Researcher: The target is an antibiotic biosynthesis monooxygenase family protein from Solimonas: METPSPELESPELETPAPFIVVNTFTLKRGQLDAFIAAQRDGLLAMRGRIDGLLGSRLHRALERDQALLVSVFASRAAFERFRDGELFAAHRARLAPFIERTEPVFYAPAYAAGSV

The starting design is a 90-residue minibinder: SSSGYDFFFANEATRRALLNYLFMLLRWALEEGDAAGAAHKISQILAVLREAGASKETIRKYVRVLRRLKKRYPEYFERFEGEMRELERR

Folding the sequences together gives this model.
Amino acid sequence: METPSPELESPELETPAPFIVVNTFTLKRGQLDAFIAAQRDGLLAMRGRIDGLLGSRLHRALERDQALLVSVFASRAAFERFRDGELFAAHRARLAPFIERTEPVFYAPAYAAGSV
Amino acid sequence: SSSGYDFFFANEATRRALLNYLFMLLRWALEEGDAAGAAHKISQILAVLREAGASKETIRKYVRVLRRLKKRYPEYFERFEGEMRELERR
Repeated sequence: METPSPELESPELETPAPFIVVNTFTLKRGQLDAFIAAQRDGLLAMRGRIDGLLGSRLHRALERDQALLVSVFASRAAFERFRDGELFAAHRARLAPFIERTEPVFYAPAYAAGSV
Repeated sequence: SSSGYDFFFANEATRRALLNYLFMLLRWALEEGDAAGAAHKISQILAVLREAGASKETIRKYVRVLRRLKKRYPEYFERFEGEMRELERR
């Protein structure tokens, strides 16, 4: 019997695409390293407690006080629960002294290649 | 010791969501003939399944998906056969 690939029809493989949040942080002058340290410490303090967070990667700008955070959530609902919850509120309060501006943009995956 | 993926797993549902995402990425690599990308994603999937606390049901389910992909793309899975068998024995 010839059917579509089972992995393409599996309920686990047919879940909605991950919800990707890309945050650009503009830091106050000279505060990039302090922000990175505080962001890392906050993420570690929340480890294992953010339902639906699949992964996160922070990038420092090479020539300005700016950082780029790419976070992958299982769904938009998972992101919204985190964003609206007390874990994030506490984390945001600890980061606020370093931040001049934040700009979130939301994405869906399009493709990936290589080992990155 | 842990694989480093325990940092993100709040629960089994989150682990399974990550696995589903990694399989999506693996499928893209396989369809494109991207051998390095495919090997990396298979390795990541196996690492998540080896993570302490993954249920036997989760391991069995997702190794079965790897076995089905191996039937279609056998050359990409040859180097991982031992790890897949080890997981199946759990």

How does it sit?

Modeller: All the structures and outcomes here are computed, and none is measured. In the binder's opening loop, F7 and F8 lie against a leucine-rich target patch that includes L43, L44 and L53, while N11 and T14, just inside helix 1, hydrogen-bond to target D51. Further along that helix, L18 meets target L54, Y21 meets target P18, V72 and P109, and W28 covers target P109 to A112. Binder D34 and H40 hydrogen-bond to the backbone of the target's C-terminal tail.

Researcher: What happens with N11R in the opening loop, plus Y62N and V65N in helix 3?

Modeller: The variant ranks lower, so the start remains the baseline. No reliable bound structure emerges. Arginine could complement target D51 in charge, but may be too long to replace asparagine's hydrogen bond. Removing hydrophobic side chains from helix 3 could also be responsible.

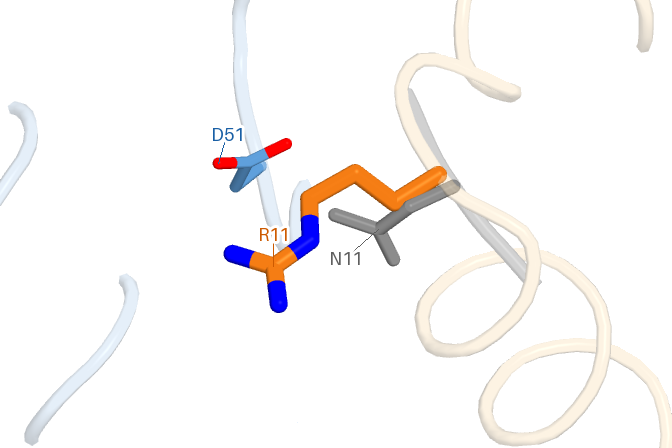
Binder N11R beside target D51, with the old side chain gray, the new one orange and the target blue. Throughout, dashed lines are the polar contacts of just the one model drawn; the text follows the consensus of the predictions, so the two can differ.

Researcher: And R72F, in helix 3?

Modeller: The modelled interaction gets stronger, and this becomes the baseline. The arginine only grazes target S5, and phenylalanine has no consistent partner in this structure. Binder R68 gains a salt bridge to target E12, so the benefit may be indirect.

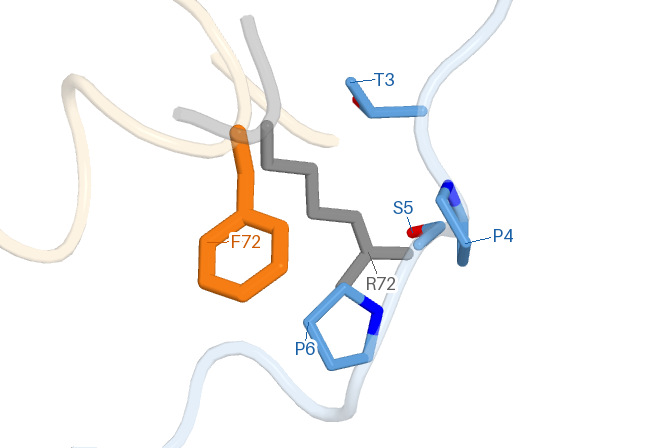
Binder R72F with target T3, P4, S5 and P6.

Researcher: What about Y62E in the same helix?

Modeller: It is disfavored by the calculation and dropped. In the baseline, the tyrosine rests against target L13; with glutamate, the binder cannot be placed with confidence. A charged group is probably a poor substitute for a ring beside leucine.

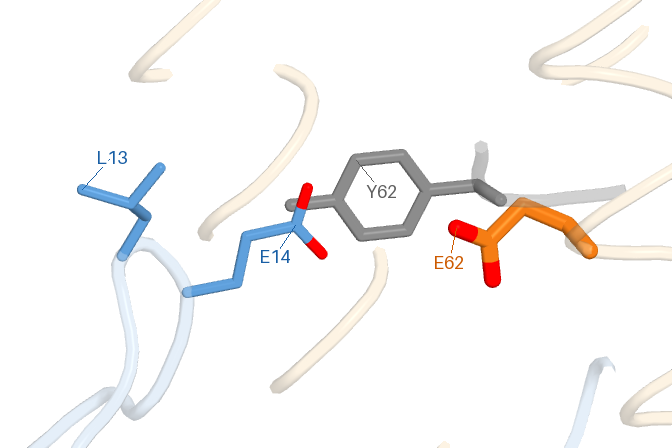
Binder Y62E with target L13 and E14.

Researcher: How do F8Y in the opening loop and K41R in helix 2 fare?

Modeller: Together they are expected to enhance affinity, and both are kept. The phenylalanine contacts target R47 and L53, whereas tyrosine lies against target L43, L53 and G55. Lysine only brushes target V116, but arginine hydrogen-bonds to its backbone, plausibly through its longer reach. Either mutation could supply the gain.

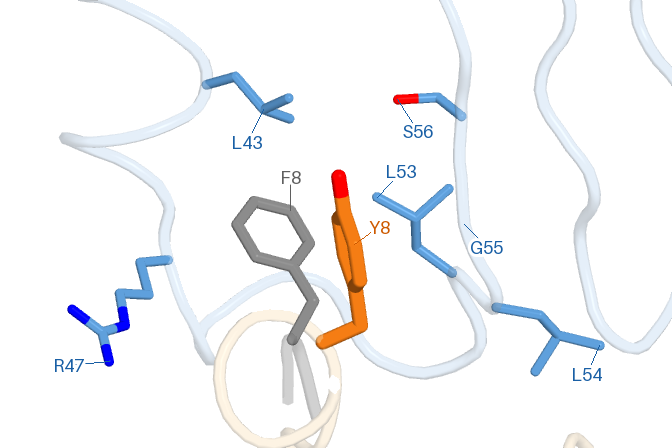
Binder F8Y among target L43, R47, L53 and G55.

Researcher: What does L18M do in helix 1?

Modeller: It ranks higher and joins the baseline. Both side chains sit against target L54, though flexible, unbranched methionine may fit it more closely. Elsewhere, binder Y8 picks up target R47.

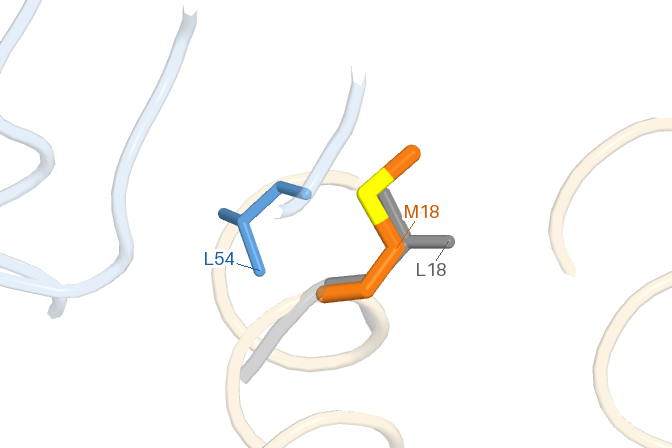
Binder L18M beside target L54.

Researcher: And D6V, in the opening loop?

Modeller: The modelled interaction gets weaker, so the baseline stands. Aspartate has no lasting contact, and valine merely skims target R47. Binder A17 gains target A74, but binder F23 and M24 lose target L13 and P16, respectively. The local contacts do not explain those distant losses.

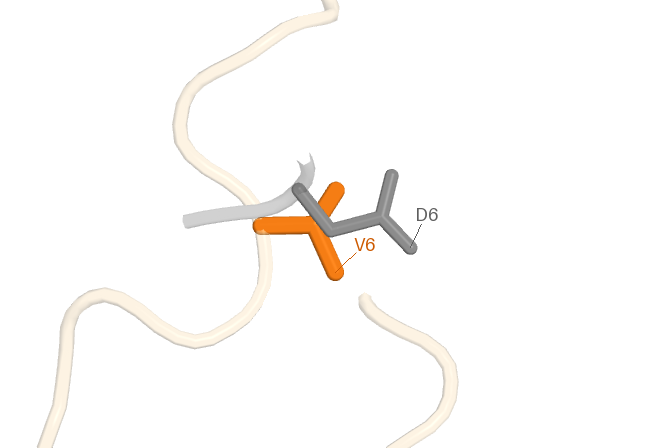
Binder D6V, with no target residue near enough to draw.

Researcher: What comes of R27N in helix 1?

Modeller: It is less likely to bind, by the model, and is set aside. Like arginine, asparagine contacts target L8 and hydrogen-bonds to its backbone, but the binder shifts. Binder N20 gains target S10 and binder F23 moves to target L8, while contacts with target L13 and P16 are lost. Holding the same bond with a shorter side chain may strain the neighbouring fit.

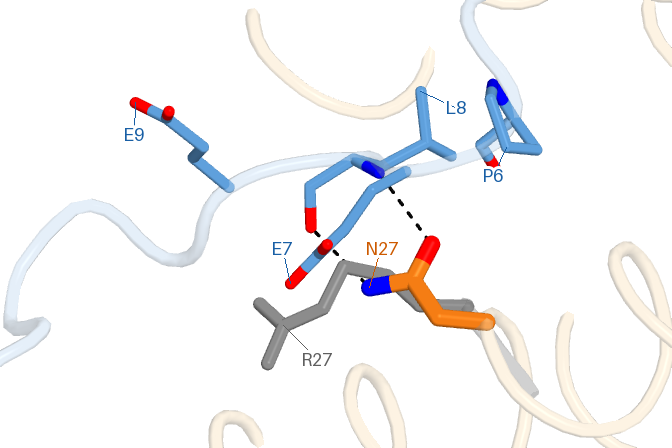
Binder R27N with target P6, E7, L8 and E9.

Researcher: Suppose the reversions Y8F and F72R come with L25R in helix 1?

Modeller: That ranks far lower, and none is kept. Where leucine only grazed target A112, R25 rests on it and hydrogen-bonds to the backbone of target V116. Either ring at position 8 meets target R47. However, F72 lies against target E7 in the current baseline, and arginine loses that contact. Binder Y21, F23 and M24 also lose target L54, L13 and P16, respectively, so lost packing may outweigh the new bond.

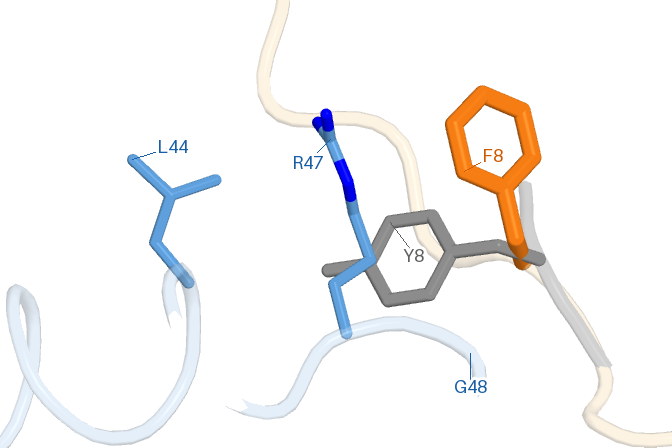
Binder Y8F with target L44, R47 and G48.

Researcher: And reverting Y8F, M18L and F72R together?

Modeller: The calculation strongly disfavors it, leaving the baseline unchanged. Position 8 trades target R47 for L43 and L53, binder F7 gains contacts nearby, and position 18 still meets target L54. Position 72 again loses target E7. That makes F72R a suspect, although this variant cannot separate the mutations.

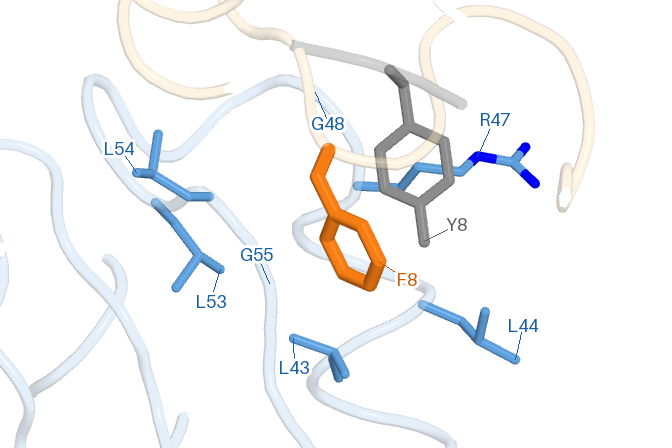
Binder Y8F with target L43, R47, L53 and their neighbours.

Researcher: What about F72N alone?

Modeller: It is expected to reduce affinity, so phenylalanine stays. Asparagine hardly reaches target E7. Despite new contacts with target A74 and E12, binder Y62 and V65 lose target L13, and binder M24 loses target P16. A large nonpolar ring may help seat helix 3 against the target's N-terminal stretch.

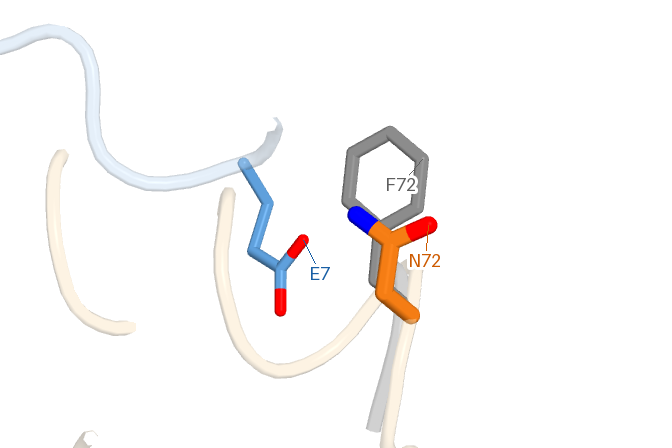
Binder F72N beside target E7.

Researcher: How about H40M and R41S in helix 2, with V65A in helix 3?

Modeller: The modelled interaction gets much weaker, and the set is discarded. Methionine still touches target S115 but cannot make histidine's hydrogen bond to its backbone, while serine loses arginine's bond to target V116. The binder shifts, position 65 moves from target L13 to P11, and the salt bridge to target E12 disappears. The bonds to the tail may hold the binder in register, though V65A could contribute.

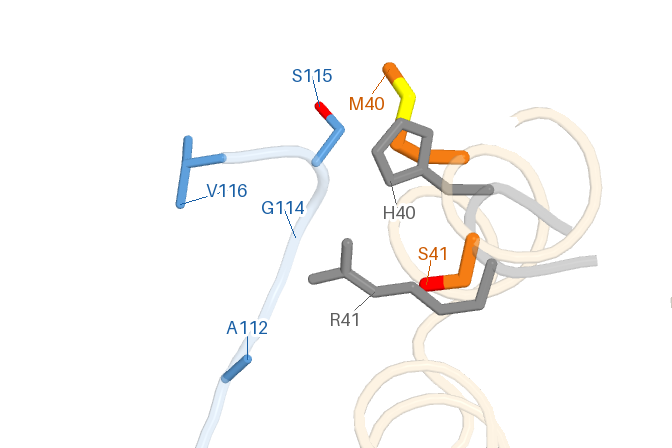
Binder H40M and R41S with target A112, G114, S115 and V116.

Researcher: What do Y8W and F72K give?

Modeller: A variant that ranks lower and is not kept. Tryptophan retains target R47, adds target L43 and makes a backbone-to-backbone hydrogen bond with target G48. Lysine, though, loses phenylalanine's contact with target E7, and the binder moves, shedding contacts with target E12, L13 and P16 while gaining target T15 and A74. This fits a preference for phenylalanine at 72 without clearing tryptophan.

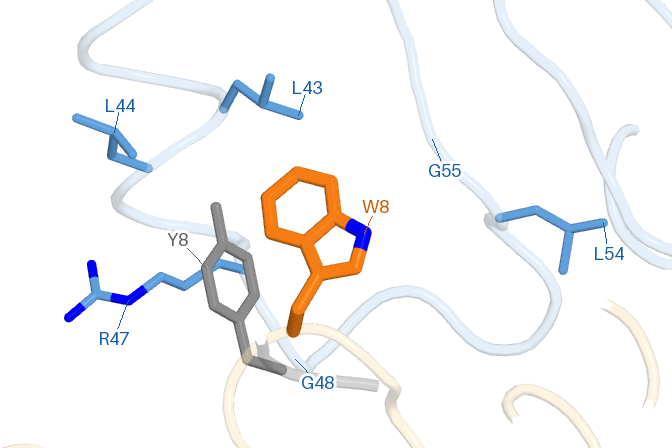
Binder Y8W with target L43, L44, R47 and G48.

Researcher: And Y21D, in helix 1?

Modeller: By the model, it is far less likely to bind, so tyrosine remains. The ring nestles among target P18, L54, V72 and P109, and with aspartate there is no trustworthy bound arrangement. A short, charged side chain would probably leave this hydrophobic patch unfilled and be costly to bury.

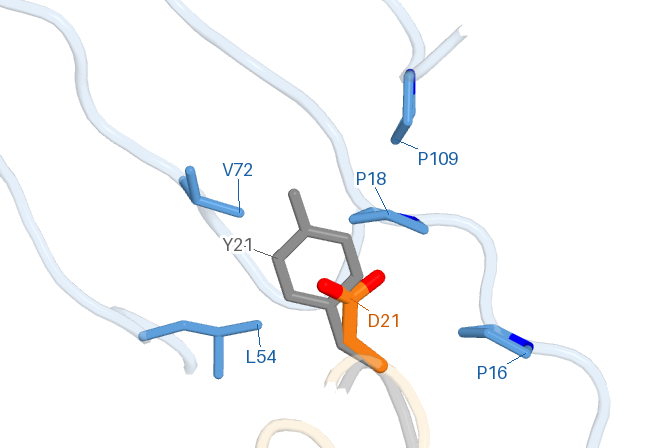
Binder Y21D, overlaid on the earlier design's pose, with target P16, P18, L54, V72 and P109.

Researcher: What happens with Y5L in the opening loop, V65P in helix 3 and R79E in helix 4?

Modeller: The calculation favors them, and all enter the baseline. Tyrosine only brushed target R47, whereas leucine settles against target L43 and L44, a plausible hydrophobic gain. Binder F7 adds target G55. Proline keeps valine's contact with target L13, and neither residue at 79 engages the target steadily. Proline often disturbs helices, so the group's success does not show that it helps.

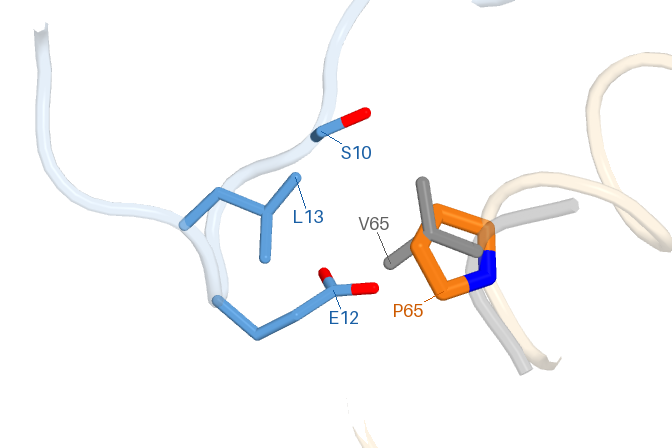
Binder V65P with target S10, E12 and L13.

Researcher: What if D6V returns, alongside N20D in helix 1?

Modeller: The pair ranks higher and is carried forward. Position 6 skims target R47 either way. Asparagine at 20 lightly touched target L13, E14 and P16, while aspartate rests on target E14, and binder A10 gains target R49. Aspartate and glutamate share a charge, so their contact offers no clear explanation. D6V alone was disfavored, which hints at N20D, but that was on a different baseline.

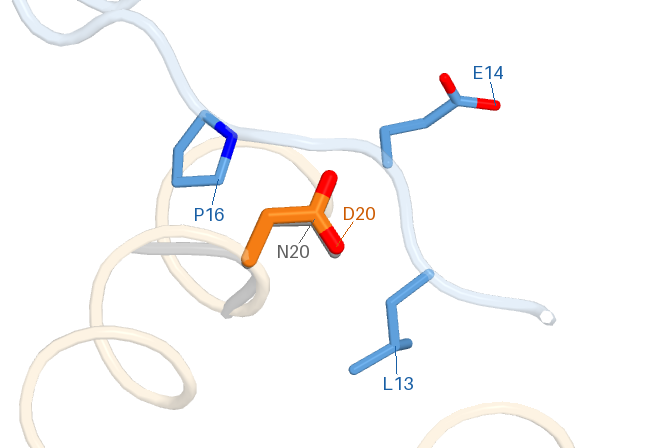
Binder N20D with target L13, E14 and P16.

Researcher: And T14D, G37Q and R64F, in helices 1, 2 and 3?

Modeller: They are expected to reduce affinity sharply and are dropped. The model finds no dependable placement. Threonine hydrogen-bonds to target D51 and the backbone of target G52, so aspartate there may be repelled. Binder G37 and R64 only graze target G114 and E12, but their replacements could also disturb the fit.

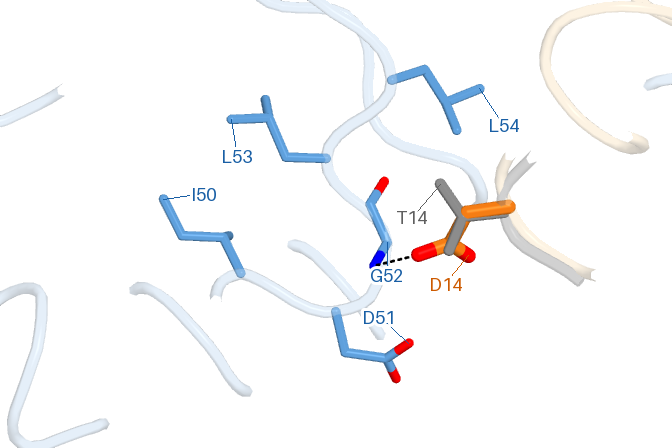
Binder T14D with target I50 through L54.

Researcher: What about Y8E and F9N in the opening loop?

Modeller: The variant ranks far lower, and the baseline holds. Glutamate keeps tyrosine's contact with target R47, forms a salt bridge to it and touches target G48. Position 9 stays marginal near target G48 and L53. Binder K61 gains target L13, but binder Y21 loses target P109. An exposed salt bridge may not repay the removal of both aromatic rings.

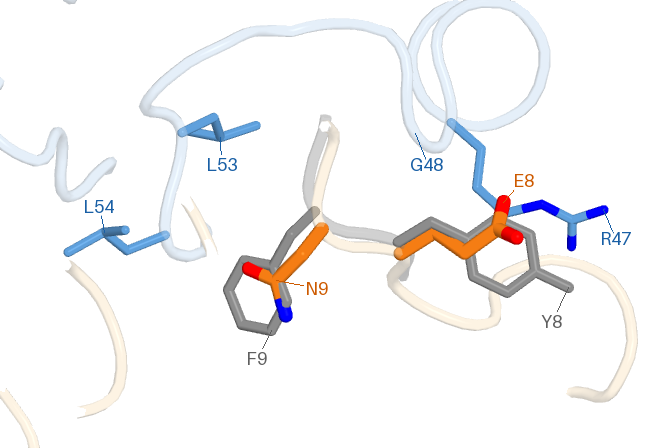
Binder Y8E and F9N with target R47, G48, L53 and L54.

Researcher: Which design comes out best overall?

Modeller: The one carrying Y5L, D6V, F8Y, L18M, N20D, K41R, V65P, R72F and R79E. It ranks far above the start, with a confidently predicted interface: SSSGLVFYFANEATRRAMLDYLFMLLRWALEEGDAAGAAHRISQILAVLREAGASKETIRKYVRPLRRLKKFYPEYFEEFEGEMRELERR

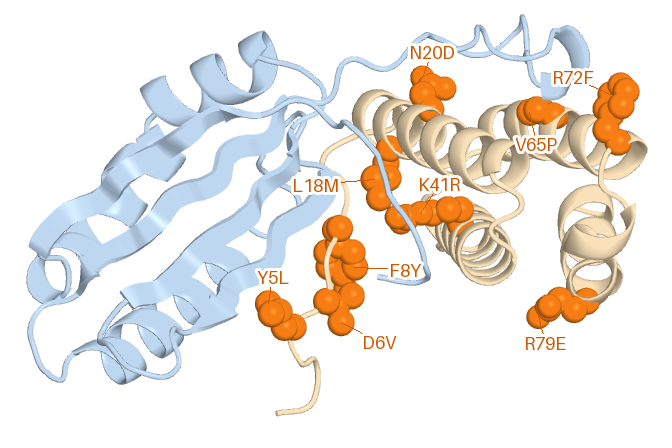
The final complex, with the target pale blue, the binder pale orange and side chains that differ from the start as orange spheres.

Researcher: So what does this target want from a binder?

Modeller: The predictions favor an extended hydrophobic face. At its centre, binder Y21 covers target P18, L54, V72 and P109, flanked by binder M18, M24 and W28. Along the target's N-terminal stretch, they favor aromatic rings at binder 62 and 72, against target L13 and E7. Single mutations support the choices at 18, 21, 62 and 72.

Evidence from combined mutations is less certain. It favors nonpolar or aromatic side chains at binder 5 and 8, near target L43, L44 and R47; neutral hydrogen-bonding groups at binder 11 and 14, for target D51; and donors at binder 40 and 41, for the backbone of the target's tail.

The calculations argue against acidic replacements at binder 21 and 62, and possibly 8 and 14, against polar replacements at 72, and against shortening binder R27 to asparagine. They also disfavor several variants that gain a hydrogen bond or salt bridge while giving up packing elsewhere.